# Substitutions in a minibinder against a bacterial DUF4365 protein

The target was a bacterial DUF4365 domain-containing protein.

Target sequence: MKLERINYKDLNARAQETYNFHKIAAVLADYGYNCIWLSNDWNGADFIAVHVDGVSDIKVQLKGCVSFAKKYRGKNLYIGFYDLDNLYLYPHDLILDQVEQDISDKKWLEKGTYFRTSITKRFRDLLEPYKIANIS

Starting minibinder: QLNELENRKVRVVKKGNYWLLVLIEETKSESDKTAKVDLLLIQLENSTRAKPIAEKEYTLEIDKTVKINFEGQEYTITVSRENGVLSVDASQ

Here is the predicted structure of the unmutated complex.
């Protein structure tokens, strides 16, 4: 069998979600998690990560970059994204509470969504405690 | 590190291929006596995918154990507050 690397950008949206899920699930396995994809967007979650200790379960929304949404507030949601080879997994509300006063973006004010495709120095510093793995 | 992920507001009760997912929502105040708890019953289709069966939200008293009948099964659920932090325990 001959294995060839794929081009991520050639995958459709559903295939990209599946790809991202498998990549983060592989990382989380080293931390004791078994990840189960949820098809119904339960309280903002794409998947639940179930820990082998039986008590440290979390629910996660996968994103392409650092993201916040007003609709995710109060949902105990973790946001997972890659920036280059760095995986970040951060608690949505805790981080939003630290930066919300500085968000003046029109989309945030009008629609309650915020994202940044290129992580800034501020976000890199703020999210450093939530960096899980440097996958290269 | 992952120590910042120690939020025990999600719990899974496993029974074969049927799992109950339990989420407590943040309260607005430490003086609140109740919390909202959302229950989702899923059926595992394989090791990494699940199908939703039923979902329902309850309002439960904090620091009180209750028995809930959901989708023909009885569950025991306790929402606790300790040092201002909410947590949930659930069992069948």
């Amino acid at each position: 069998m001959k294995l060839e690397r794929i081009n991520y950008k050639d995958l459709n949206a559903r295939a990209q979600e599946t790809y991202n899920f498998h990549k983060i699930a592989a990382v989380l396995a080293d931390y004791g998690y078994n990840c189960i994809w949820l098809s119904n967007d339960w309280n903002g979650a794409d998947f639940i990560a179930v820990h082998v200790d039986g008590v440290s379960d979390i629910k996660v929304q996968l994103k392409g970059c650092v993201s916040f949404a007003k609709k995710y507030r109060g949902k105990n949601l973790y946001i997972g994204f890659y920036d280059l080879d760095n995986l970040y997994l951060y608690p949505h509300d805790l981080i939003l509470d630290q930066v919300e006063q500085d968000i003046s973006d029109k989309k945030w004010l009008e629609k309650g969504t915020y994202f940044r495709t290129s992580i800034t120095k501020r976000f890199r510093d703020l999210l450093e405690p939530y960096k899980i793995a440097n996958i290269s | 590190q992952l120590n910042e992920l120690e939020n025990r507001k999600v719990r899974v009760v496993k029974k074969g291929n049927y799992w109950l997912l339990v989420l407590i929502e943040e309260t607005k105040s430490e003086s609140d006596k109740t919390a909202k708890v959302d229950l989702l019953l899923i059926q595992l289709e394989n090791s990494t995918r699940a199908k939703p069966i039923a979902e329902k939200e309850y309002t439960l008293e904090i620091d009180k154990t209750v028995k809930i009948n959901f989708e023909g099964q009885e569950y025991t659920i306790t929402v606790s507050r300790e040092n201002g932090v909410l947590s949930v325990d659930a069992s069948q």

Binding was never measured; all structures and outcomes here are computed predictions.

## 1. L23H+L40N

Consider L23H+L40N, which was predicted to worsen binding relative to the starting design. Binder Leu23, on strand 2, had rested against target Trp42, Asn43 and Lys59, while Leu40, on strand 3, met the same tryptophan. The variant could not be placed reliably on the target. Polar replacements probably made poorer partners for the indole ring, though neither was tested alone. The starting design remained the incumbent.

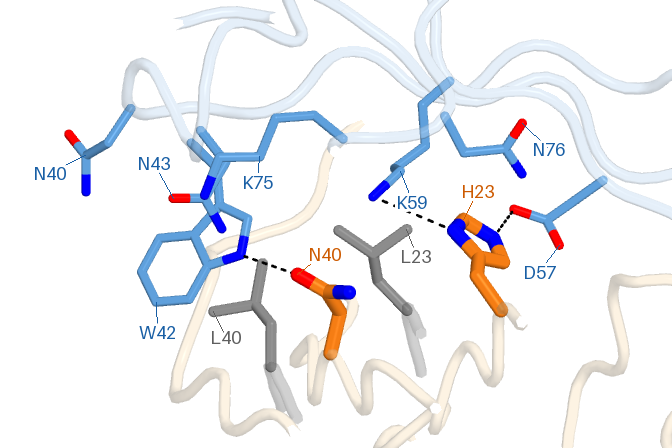
L23H+L40N near target Trp42, Asn43 and Lys59, with old side chains in gray, new ones in orange and target residues in blue. The close-ups each come from a single predicted structure, whose polar contacts are dashed; the text goes by what most predictions agree on, which may be fewer bonds.

## 2. T48G+A50S

The T48G+A50S variant looked like a far worse binder than the incumbent in the prediction. Binder Thr48, in a loop, and Ala50, on strand 4, had hydrogen-bonded main chain to main chain with target Trp37, and Thr48 also touched target Phe21. No trustworthy complex emerged. Glycine and serine can make those backbone bonds too, so I suspect lost packing or added flexibility undermined the pairing.

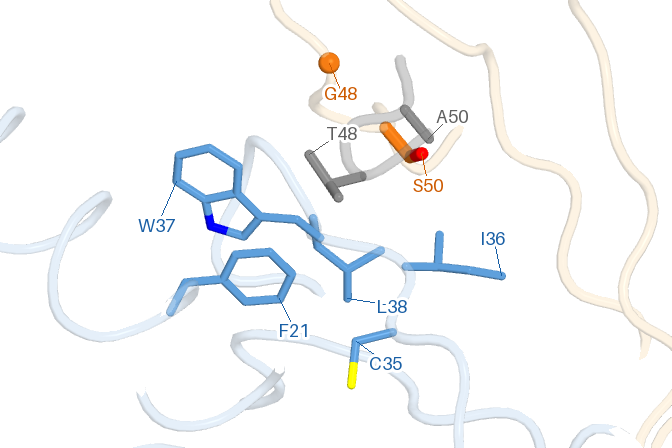
T48G+A50S with target Phe21, Ile36, Trp37 and Leu38.

## 3. I24V

Against the target, I24V was predicted to perform better than the incumbent. Binder Ile24, on strand 2, had made a backbone hydrogen bond to target Asn76, whereas valine, still β-branched but a carbon smaller, showed no persistent target contact in this model. The contacts did not explain the gain. I24V was carried forward as the new incumbent.

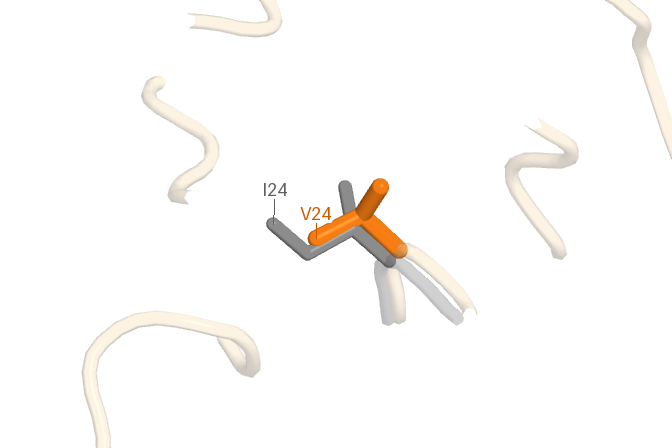
I24V, with no target residue near enough to be drawn.

## 4. V12K+E26T

With V12K+E26T, predicted binding deteriorated sharply versus the incumbent. Binder Val12, on strand 1, had lain against target Ile48 and Asp57, and the binder's loop residue Glu26 had paired its backbone with target Gly74. The variant had no dependable binding geometry. Lysine might seem a natural partner for aspartate, but its length and charge may have fitted badly beside the isoleucine. The threonine could also have contributed.

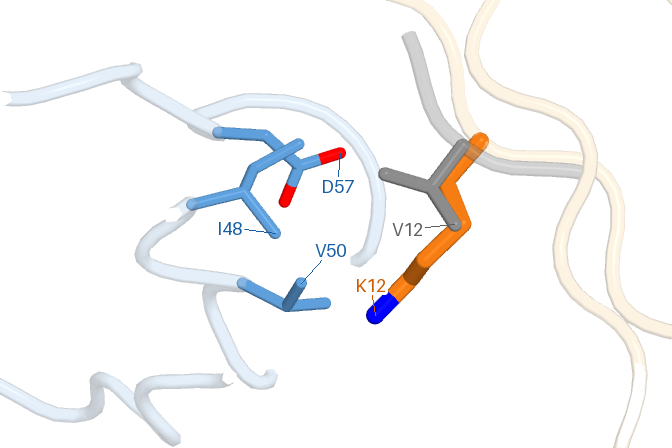
V12K, with the variant superimposed on the earlier design's pose, beside target Ile48, Val50 and Asp57.

## 5. L5M+E6P

In the L5M+E6P variant, modelled binding was diminished. Binder Leu5, in the N-terminal loop, had contacted target Ile58, Tyr78 and Leu89, with a backbone hydrogen bond to Tyr78. Methionine kept the Ile58 and Tyr78 packing but lost Leu89 and the bond. Binder position 6 only grazed the target as either glutamate or proline. Poorer methionine packing or a loop constrained by proline could each have been responsible.

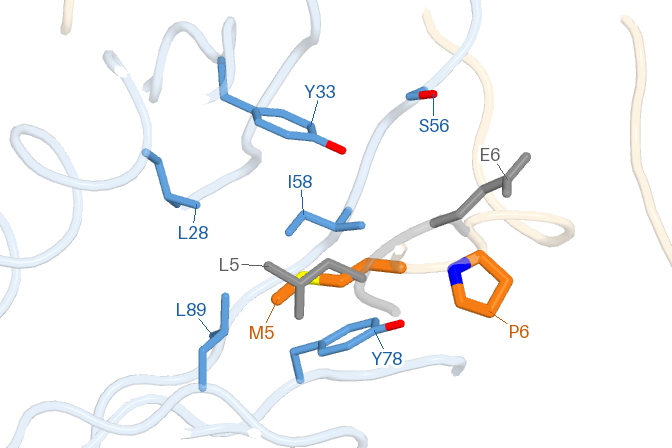
L5M+E6P with target Ser56, Ile58, Tyr78 and Leu89.

## 6. V12H+I42Y

My reading of the prediction was that V12H+I42Y greatly weakened binding. Binder Val12 had sat against target Ile48 and Asp57, and binder Ile42, on strand 3, against target Leu38. With rings replacing both aliphatic side chains, no convincing placement was found. Crowding at either site was a plausible cause.

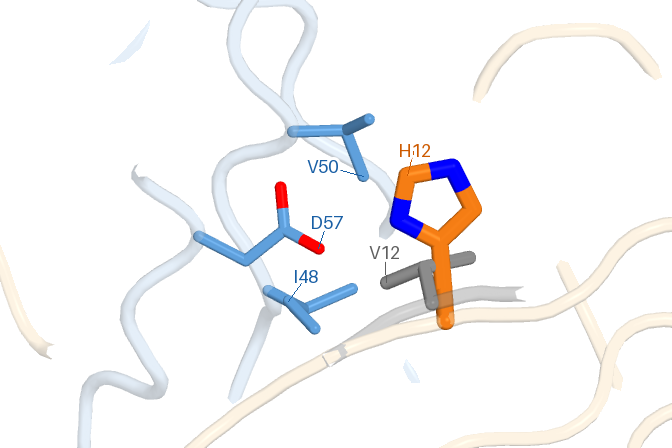
V12H beside target Ile48, Val50 and Asp57.

## 7. K9E

Consider K9E, which made predicted binding much worse. Binder Lys9, in the loop before strand 1, had leaned on target Asn76. Glutamate kept that contact and added a hydrogen bond to it. Elsewhere, binder Asn7 gained packing against target Asp57, while binder Val12 lost target Ile48. These small shifts hardly explained so large a penalty, although a negative charge may have been unwelcome here.

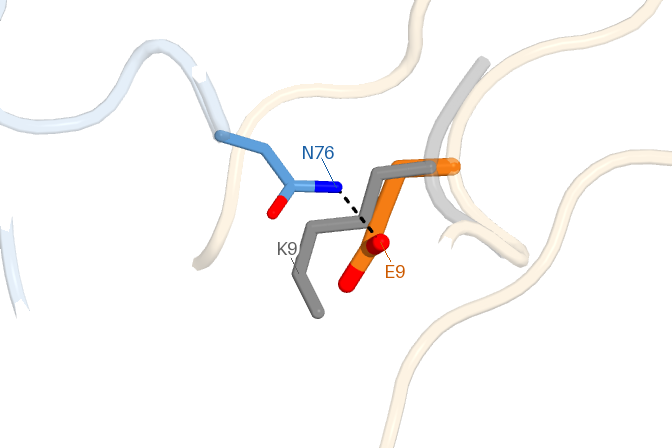
K9E next to target Asn76.

## 8. V10H

As modelled, the V10H variant looked like a worse binder than the incumbent. Binder Val10, on strand 1, had touched target Lys59. Histidine retained this, reached target Asp57, and hydrogen-bonded to the Asp57 backbone and target Asn76. However, binder Val12 lost target Ile48, and binder Leu23 lost Lys59. The new bonds perhaps failed to repay the cost of desolvating histidine and disturbing its neighbours.

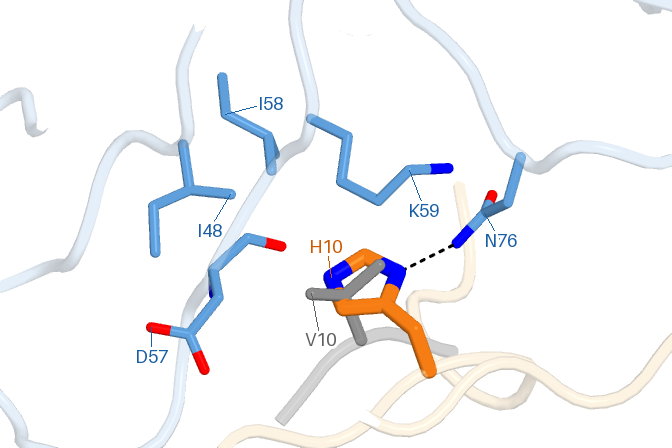
V10H among target Asp57, Ile58, Lys59 and Asn76.

## 9. V22L+P52Y

Against the target, V22L+P52Y was computed to perform far worse than the incumbent. Binder Val22, on strand 2, had only brushed target Trp42, while binder Pro52, on strand 4, lay against target Asn40. The variant's position was too uncertain to assign contacts. Leucine may have disturbed the binder's own packing, or tyrosine may have been too large for the proline's site.

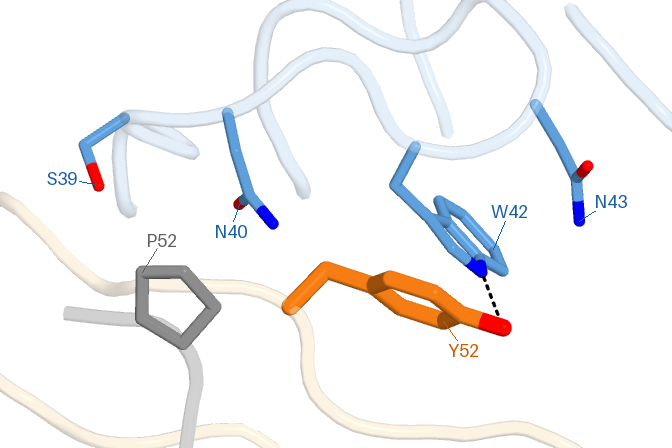
P52Y near target Ser39, Asn40, Trp42 and Asn43.

## 10. N7S+E26F

With N7S+E26F, expected binding fell steeply versus the incumbent. Both positions lay in binder loops. Asn7 had contacted target Ile58 and hydrogen-bonded to target Asn76, whereas the shorter serine merely skimmed target Ser56 and Asp57. Phe26 lost the backbone pairing that Glu26 had made with target Gly74 and scarcely reached that residue. Both loops apparently loosened their hold, and either could have driven the decline.

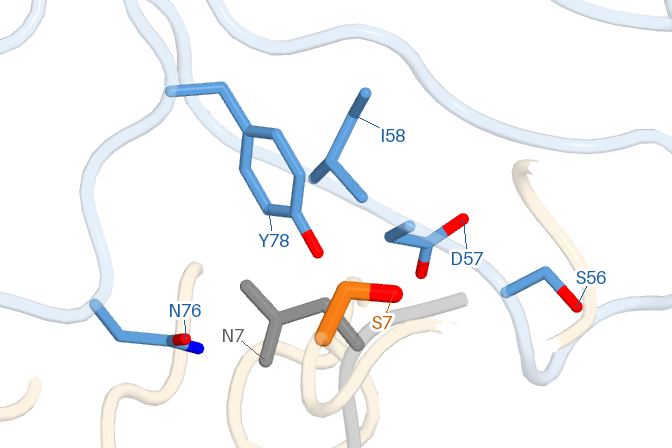
N7S with target Ser56, Asp57, Ile58 and Asn76.

## 11. L2F+V10L

In the L2F+V10L variant, predicted binding was enhanced. Near the binder's N terminus, Leu2 had touched target Tyr31 and Ile132; phenylalanine kept both and added target Leu28 and Leu89. On binder strand 1, Leu10 retained valine's contact with target Lys59 and extended to Trp42, Asp57 and Ile58, although binder Val12 lost target Ile48.

Both larger side chains seemed to cover more nonpolar surface, but their contributions could not be separated. The pair joined I24V in the incumbent.

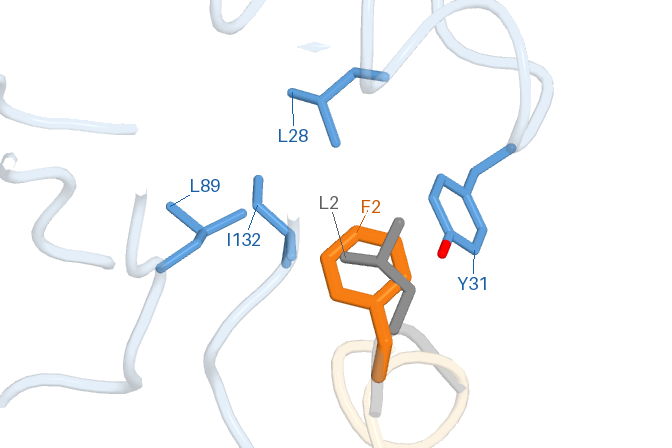
L2F among target Leu28, Tyr31, Leu89 and Ile132.

## 12. F2W+R49E

I took the prediction to mean that F2W+R49E left binding about unchanged. Binder Trp2 kept target Leu89 and Ile132 but exchanged Leu28 and Tyr31 for Ile58 and Tyr78. On binder strand 4, Arg49 had lain against target Trp37, whereas glutamate made only glancing contact with it and target Ile36. Each substitution may have been tolerated, or their effects may have cancelled. Neither was kept.

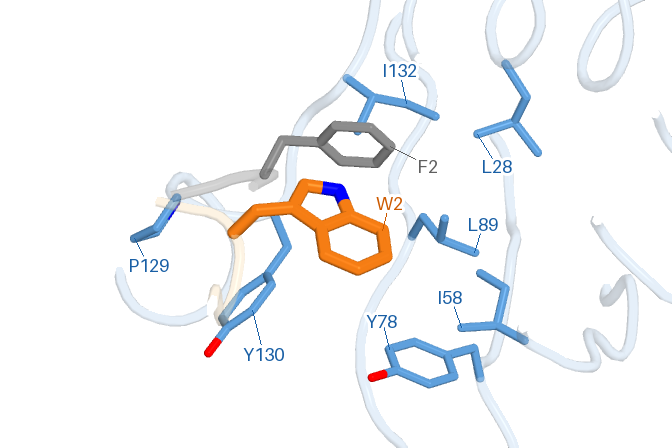
F2W with target Ile58, Tyr78, Leu89 and Ile132.

## 13. L5Y+W19N

Consider L5Y+W19N, which was expected to worsen binding. Binder Leu5 had nestled among target Tyr78, Leu89 and Tyr130; tyrosine kept only the Tyr78 packing, without the backbone hydrogen bond. Nearby, binder Asn7 lost target Asp57, Ile58 and Asn76, suggesting a displaced loop. On binder strand 2, Trp19 had covered target Ile36, which the small, polar asparagine hardly reached. Either loss could have mattered.

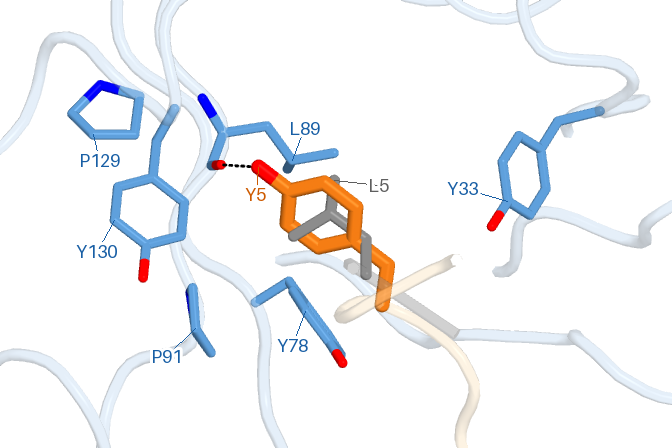
L5Y near target Tyr78, Leu89, Pro91 and Tyr130.

## 14. K9N+V12Y

The K9N+V12Y variant looked, in the model, like a much worse binder than the incumbent. Binder Asn9 kept the contact with target Asn76 and added a hydrogen bond, while binder Tyr12 kept target Asp57 and gained Val50. However, binder Asn7 and Arg11 lost their bonds to the target backbone at Asp57 and Val55, respectively. Accommodating tyrosine may have shifted this stretch, though K9N could have shared the blame.

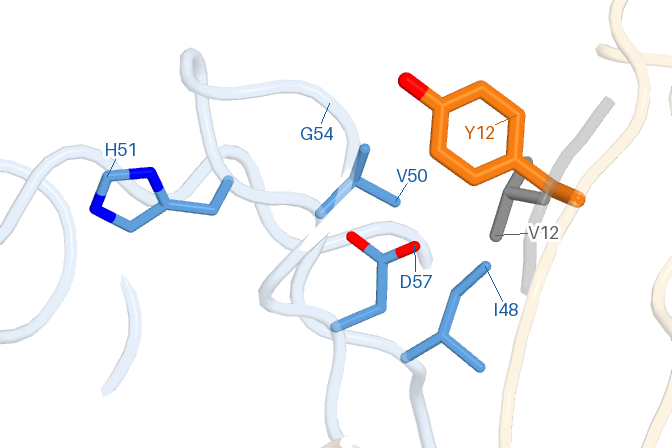
V12Y beside target Ile48, Val50, Gly54 and Asp57.

## 15. E4I+K9P

Against the target, E4I+K9P performed better than the incumbent in the prediction. In the binder's N-terminal loop, Glu4 had made no lasting contact, but isoleucine settled against target Ser56 and Tyr78. Pro9 touched target Asn76 as lysine had. Binder Asn3 gained target Pro129 and Tyr130, and binder Arg8 gained target Val55. In exchange, binder Leu5 lost its packing against Tyr78, and binder Asn7 lost target Asp57 and Ile58.

New hydrophobic contact, stiffening by proline, or both might have helped. Both substitutions entered the incumbent.

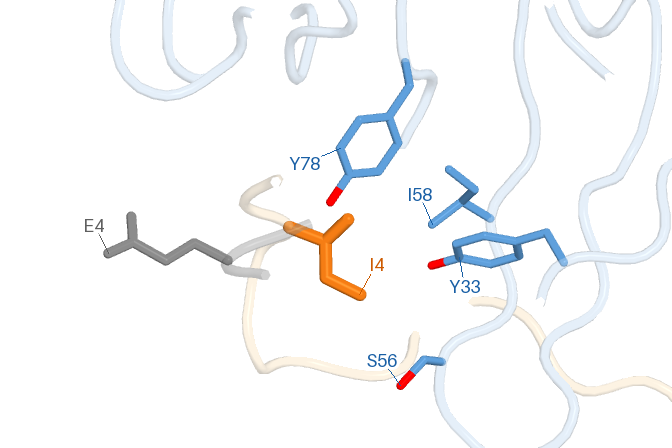
E4I with target Tyr33, Ser56, Ile58 and Tyr78.

## 16. L23I

With L23I, computed binding deteriorated versus the incumbent. On binder strand 2, isoleucine preserved leucine's contacts with target Trp42 and Lys59 but lost Asn43. Binder Glu25 also stopped packing against target Gly74 and Lys75, although binder Ala50 gained a backbone bond with target Ser39. Since the two side chains are isomers, the site appeared sensitive to shape as well as hydrophobicity.

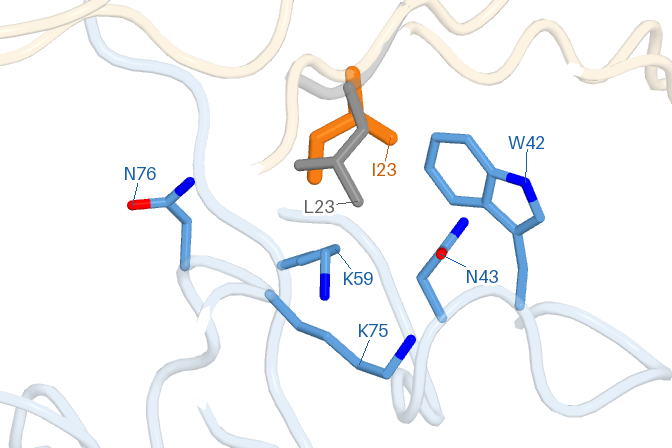
L23I near target Trp42, Asn43, Lys59 and Lys75.

## 17. F2S+T48G

In the F2S+T48G variant, predicted binding was greatly diminished. Binder Phe2 had engaged target Tyr31, Leu89 and Ile132, while binder Thr48 had met target Phe21 and paired with the Trp37 backbone. No reliable bound arrangement remained. Stripping side-chain packing from separate parts of the interface was the likely cause, with each substitution's share unknown.

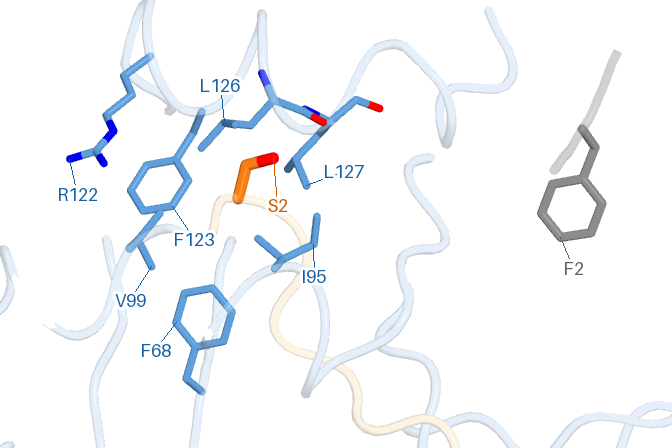
F2S, with the variant superimposed on the earlier design's pose, shown with target Phe68, Ile95, Phe123 and Leu126.

## What the predictions favored

The best design was variant 15, carrying L2F+E4I+K9P+V10L+I24V. It was predicted to bind far better than the start, with a confidently modelled interface.

Final sequence: QFNILENRPLRVVKKGNYWLLVLVEETKSESDKTAKVDLLLIQLENSTRAKPIAEKEYTLEIDKTVKINFEGQEYTITVSRENGVLSVDASQ

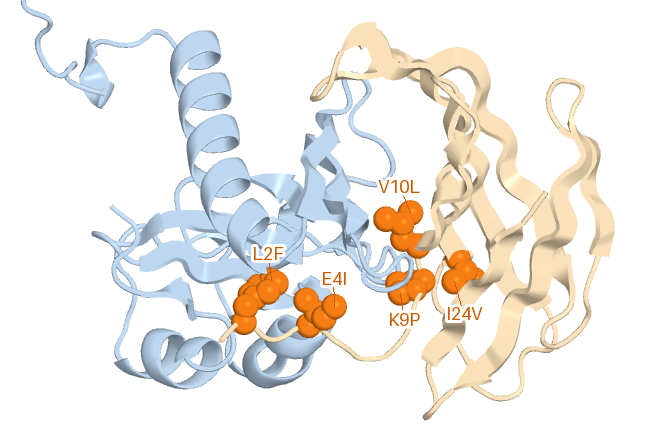
The final complex, with the target in pale blue, the binder in pale orange and side chains that differ from the start as orange spheres.

The predictions favored a nonpolar binder face around target Trp42, built from leucines at positions 10, 21, 23 and 40, with binder Asp38 and Glu55 supplying hydrogen bonds. Binder Trp19 and Ile42 extended that face over target Ile36 and Leu38. Backbone pairing joined binder Thr48 and Ala50 to target Trp37, and binder Glu26 to target Gly74.

In the binder's N-terminal loop, the favored combination was an aromatic residue at position 2 for the patch around target Leu89 and Ile132, isoleucine at 4 and leucine at 5 beside target Tyr78, and proline at 9. Valine was preferred at binder position 24, the only retained substitution tested alone.

Single substitutions argued against glutamate at binder position 9, histidine at 10 and isoleucine at 23. Paired ones argued, less directly, against glycine at 48 and bulky or charged replacements for Val12. Extra hydrogen bonds to target Asn76 did not suffice; the predictions generally favored well-fitted nonpolar side chains with the backbone pairing left intact.